The target is cytochrome c5 from Legionella. The site combines a polar stretch near its N terminus, where a helix runs into a loop, with hydrophobic and charged residues on its C-terminal helices.

Target sequence: MRFLSRLLLLLLSTTLWAASHHPQDFLKEVRGRSDEGRQIVNHYCANCHATKPLIELGAPKIGQASDWEPRLKAGLELLFQQADTGINAMPARGGCFECSDEQLKLAILALLPEKVIIDQKLIKKFLEKTNS

Starting antibody Fv: VH: EVQLQESGPSLVKPSQTLSLTCSVTGDSVTDNSWSWIRKFPGNKLEYMGYITTSGNTNYHPSLKSRISITRDTSKNQYYLQLNSVTTEDTATYYCASGTGDVWGAGTTVTVSS VL: DIVLTQSPATLSVTPGDSVSLSCRASQSVLFKLHWYQQKSHESPRLLIKYAAVLESGIPSRFSGSGSGTDFTLSINSVETEDFGMYFCQQAYQEPLTFGGGTKLEIK

All structures and binding effects here were computed, not measured. Numbering is sequential along each chain; antibody residues are marked VH or VL, and unmarked residues belong to the target.

Round 1 combined S to Y at VH position 33 with V to G at VL position 53. The serine had grazed E29 and R31, and the valine had rested on L127. The pair scored far below the start. No reliable pose emerged, so crowding by tyrosine and lost valine packing are only possible explanations.

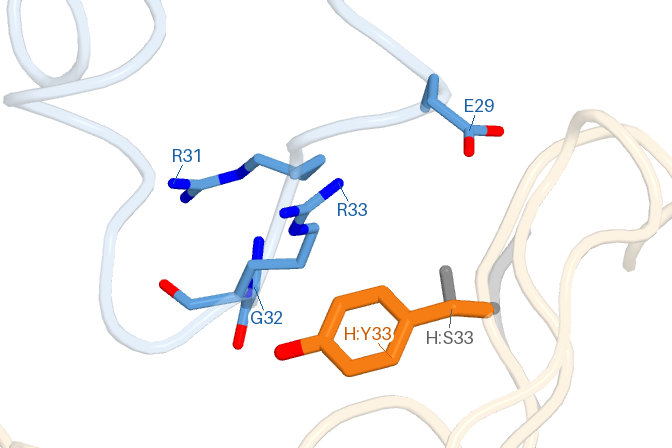
VH S33 to Y overlaid on the earlier pose near E29, R31, G32 and R33, with the old side chain gray, the new one orange and target residues blue. Throughout, dashed lines are the polar contacts of just the one model drawn; the description keeps to bonds found in a majority of the models.

Round 2 tried K to R at VL position 32, whose lysine hydrogen-bonded to the S34 backbone. Predicted affinity was lower. The variant could not be placed confidently, but the broader guanidinium group may have fitted that backbone contact poorly.

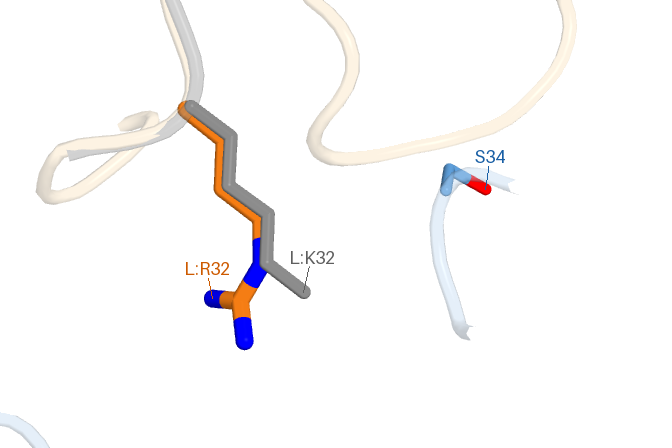
VL K32 to R beside S34.

Round 3 changed V to F at VL position 53, the residue lying against L127. The modelled interface deteriorated sharply. There was no dependable pose to inspect, though an aromatic ring may be too bulky here.

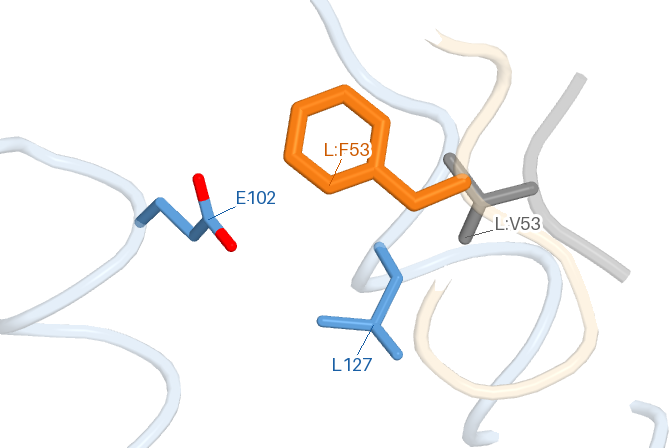
VL V53 to F with E102 and L127.

Round 4 introduced A to N at VL position 91, where alanine had only brushed S34. The modelled interaction got stronger, making this the best design so far. Asparagine packed against S34 and hydrogen-bonded to the G32 backbone, suggesting that its amide had the reach to satisfy an exposed polar group in the loop.

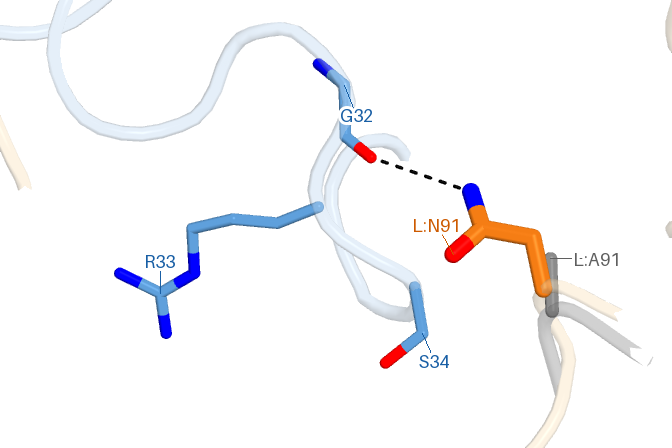
VL A91 to N beside G32, R33 and S34.

Round 5 paired G to H at VH position 98 with T to D at VH position 99. Glycine had scarcely reached G32, while threonine had packed against R31. Predicted affinity was about the same, and neither mutation was kept. Histidine lay against G32 and R33, aspartate only skimmed R31 and G32, and VL Y50 gained a hydrogen bond to E102. Gains and losses may have cancelled.

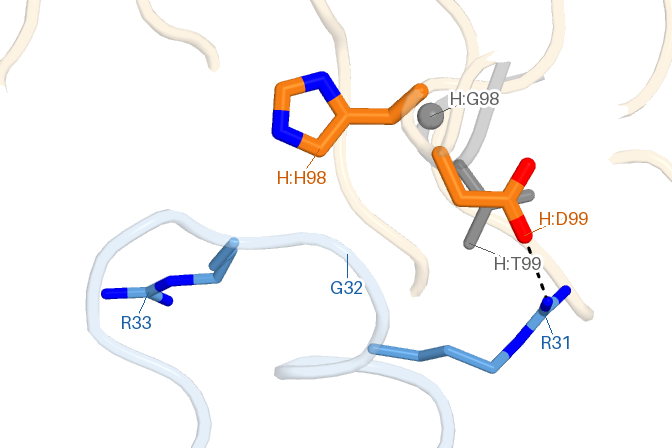
VH G98 to H and VH T99 to D with R31, G32 and R33.

Round 6 repeated G to H at VH position 98, near G32, alongside A to L at VL position 52, which contacted K124. It scored about level with the best design so far and was set aside. Histidine met G32, leucine spread across Q120, I123 and K124, and the VL G66 backbone hydrogen-bonded to Q120. Why these additions brought no gain is unclear.

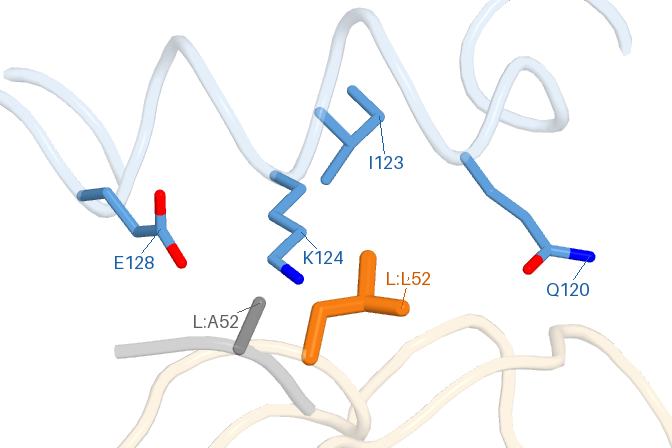
VL A52 to L with Q120, I123, K124 and E128.

Round 7 tested N to D at VH position 32, which had no stable target contact. The modelled interaction was essentially unchanged, so asparagine stayed. Aspartate formed a salt bridge with R31, while VL F31 lost contact with I117. That loss, or the cost of desolvating the charges, may have offset the bridge.

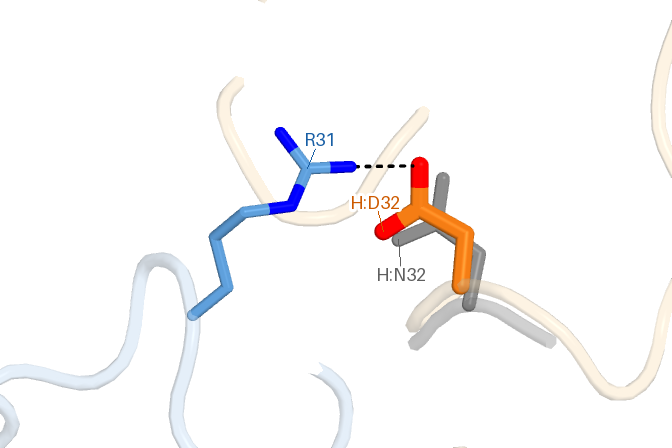
VH N32 to D beside R31.

Round 8 made two mutations, S to E at VH position 33 and S to Q at VL position 28. The first serine had lightly touched K28 and E29, the second I118. Predicted affinity was much lower, with no trustworthy pose. Both variants enlarging VH S33 fared badly, which hints at limited room, although each carried a second mutation.

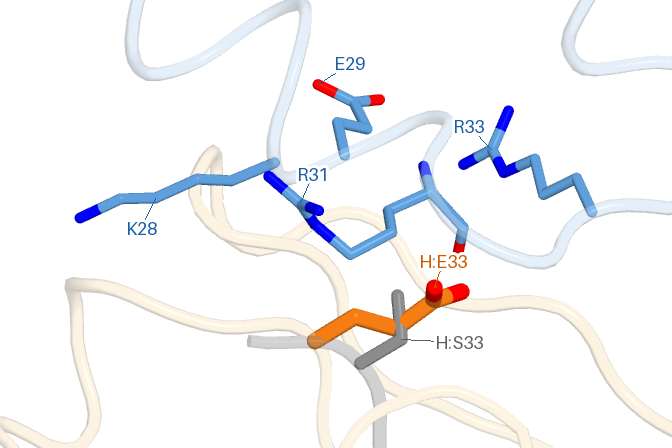
VH S33 to E with K28, E29, R31 and R33.

Round 9 combined N to D at VH position 32, which lacked a steady partner, with T to P at VH position 53. Threonine had packed against K28 and E29 and hydrogen-bonded to E29 through both backbone and side chain. The modelled interface improved, and both mutations were carried forward. Aspartate again bridged to R31, and proline kept the packing without the hydrogen bonds. Since aspartate alone had been neutral, proline probably mattered, by itself or together with it, perhaps by stiffening CDR-H2.

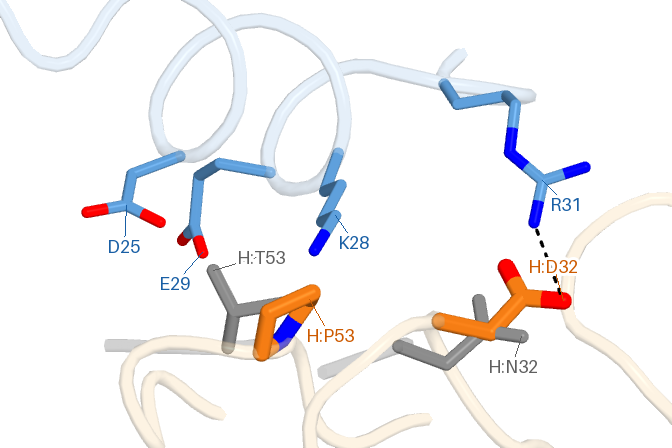
VH T53 to P and VH N32 to D with D25, K28, E29 and R31.

Round 10 changed F to E at VL position 31, where the ring sat among L106, L109, I117, I123 and L127. This was expected to reduce affinity. Glutamate retained only I123 and L127, although VL L30 picked up I117. A charged group is probably a poor cover for this hydrophobic patch.

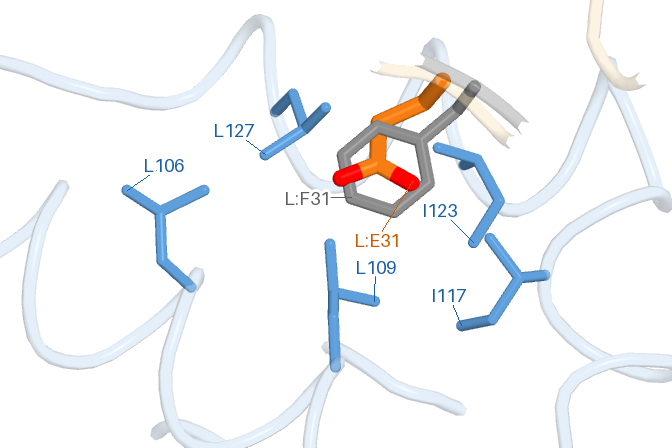
VL F31 to E with L106, L109, I117, I123 and L127.

Round 11 tried T to F at VH position 52 and V to I at VL position 53. Threonine had both packed against and hydrogen-bonded to E29, and valine had contacted L127. The variant scored below the best design so far. Phenylalanine lay against E29 and R33, but the hydrogen bonds to E29 from this position and VH N56 disappeared. Isoleucine reached K124, L127 and E128, and VL L30 shifted from E114 to I118. Depriving the E29 carboxylate of donors is a plausible cause, though isoleucine may have contributed.

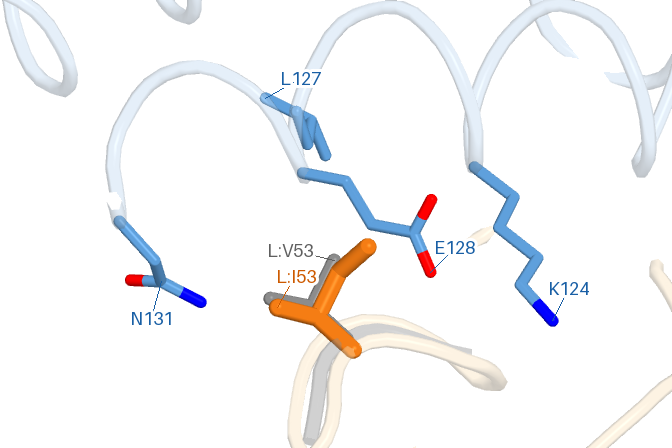
VL V53 to I with K124, L127, E128 and N131.

Round 12 paired T to S at VH position 52, that same E29 partner, with A to G at VL position 52, against K124. Predicted affinity hardly moved, and the pair was dropped. Serine kept the hydrogen bond without the packing, and glycine barely reached K124. The hydroxyl seems to have mattered more than either lost methyl group.

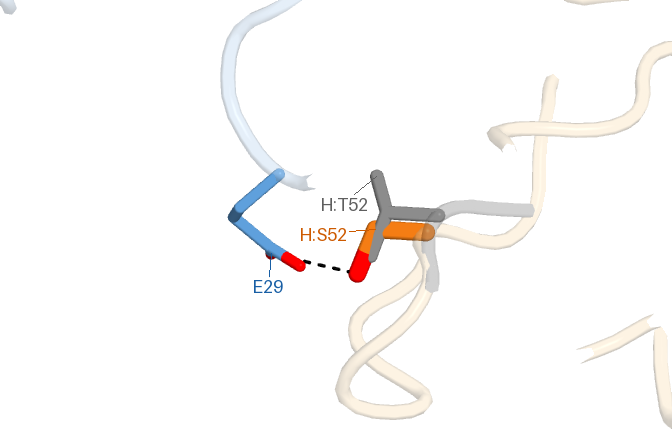
VH T52 to S beside E29.

Round 13 introduced Y to F at VH position 50, which grazed R33, and K to M at VL position 49, a framework residue salt-bridged to E102. The modelled interface was comparable, and neither was adopted. Phenylalanine still grazed R33, methionine found no steady partner, and VL Y50 hydrogen-bonded to E102, possibly compensating for the missing bridge.

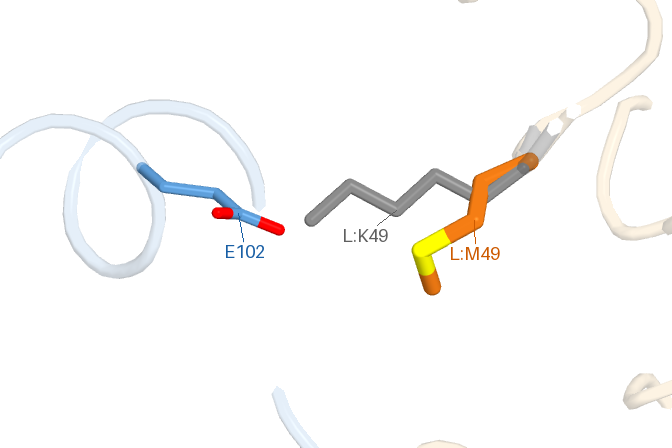
VL K49 to M beside E102.

Round 14 tested Q to E at VL position 93, in marginal contact with S34. It scored about the same, so glutamine remained. Glutamate touched S34 just as lightly, and its charge presumably faced solvent.

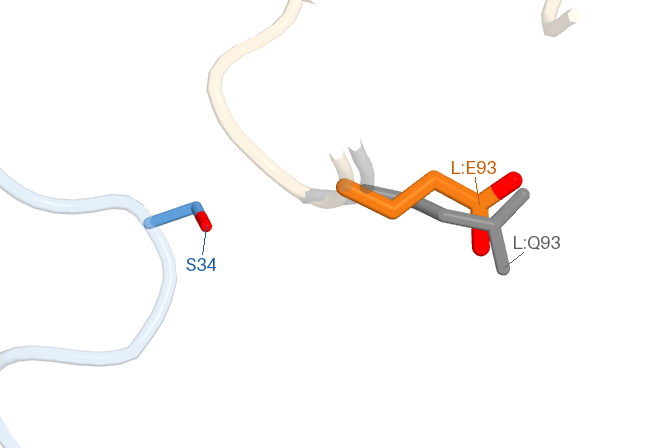
VL Q93 to E beside S34.

Round 15 combined G to L at VH position 98, barely touching G32, with E to M at VL position 55, which had no consistent contact. Predicted affinity was higher, and both were kept. Leucine packed against G32 and R33, VH Y50 settled against R33, and VL L30 gained I117 and I118. Methionine made no lasting contact. Nonpolar packing on the loop may have helped, but the histidine variants had reached it without benefit, and removing the VL charge could also have mattered.

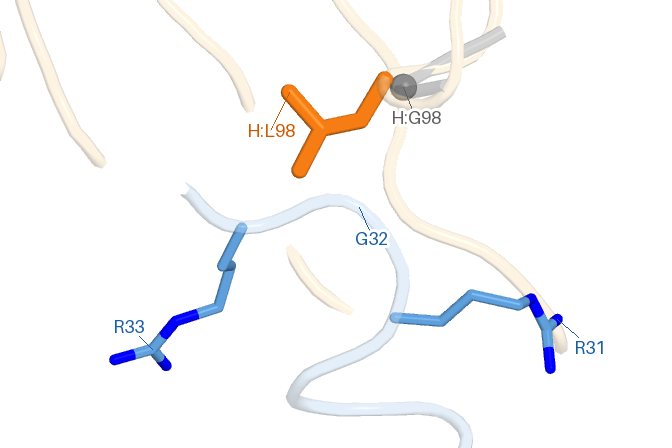
VH G98 to L with R31, G32 and R33.

Round 16 tried L to K at VL position 30 and N to T at VL position 91. Leucine had contacted E114, I117 and I118, while asparagine had engaged S34 and the G32 backbone. The modelled interaction got weaker. Lysine gained a salt bridge to E114 but lost I118, and threonine lost the G32 hydrogen bond and only brushed S34. The new bridge apparently could not repay those losses.

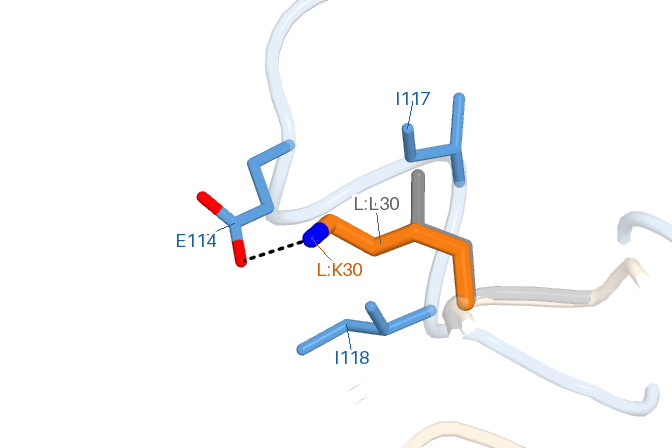
VL L30 to K with E114, I117 and I118.

The best design overall came from round 15, carrying VH D32, VH P53, VH L98, VL M55 and VL N91. It scored far above the start, with moderate confidence in its predicted interface.

Final sequence: VH: EVQLQESGPSLVKPSQTLSLTCSVTGDSVTDDSWSWIRKFPGNKLEYMGYITPSGNTNYHPSLKSRISITRDTSKNQYYLQLNSVTTEDTATYYCASLTGDVWGAGTTVTVSS VL: DIVLTQSPATLSVTPGDSVSLSCRASQSVLFKLHWYQQKSHESPRLLIKYAAVLMSGIPSRFSGSGSGTDFTLSINSVETEDFGMYFCQQNYQEPLTFGGGTKLEIK

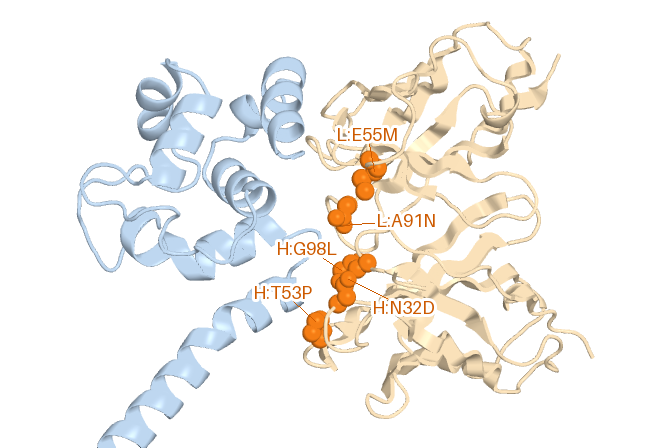
The final complex, with the target pale blue, the binder pale orange and side chains that differ from the start as orange spheres.

Along the N-terminal stretch, the predictions favor well-placed polar partners: hydrogen-bond donors at VH 52, VH 54 and VH 56 around E29, and VL K32 and VL N91 against the loop backbone. Aspartates at VH 31 and VH 32 paired with K28 and R31, though the latter added nothing alone. Proline at VH 53 and leucine at VH 98 supplied packing, each favored only as part of a pair.

On the C-terminal helices, they favor hydrophobic cover centered on VL F31, supported by VL L30, VL Y50 and a compact valine at VL 53. They argue against an acid at VL 31, arginine at VL 32 and phenylalanine at VL 53, and less firmly against enlarging VH S33 or giving up the hydrogen bonds of VH T52 and VL N91.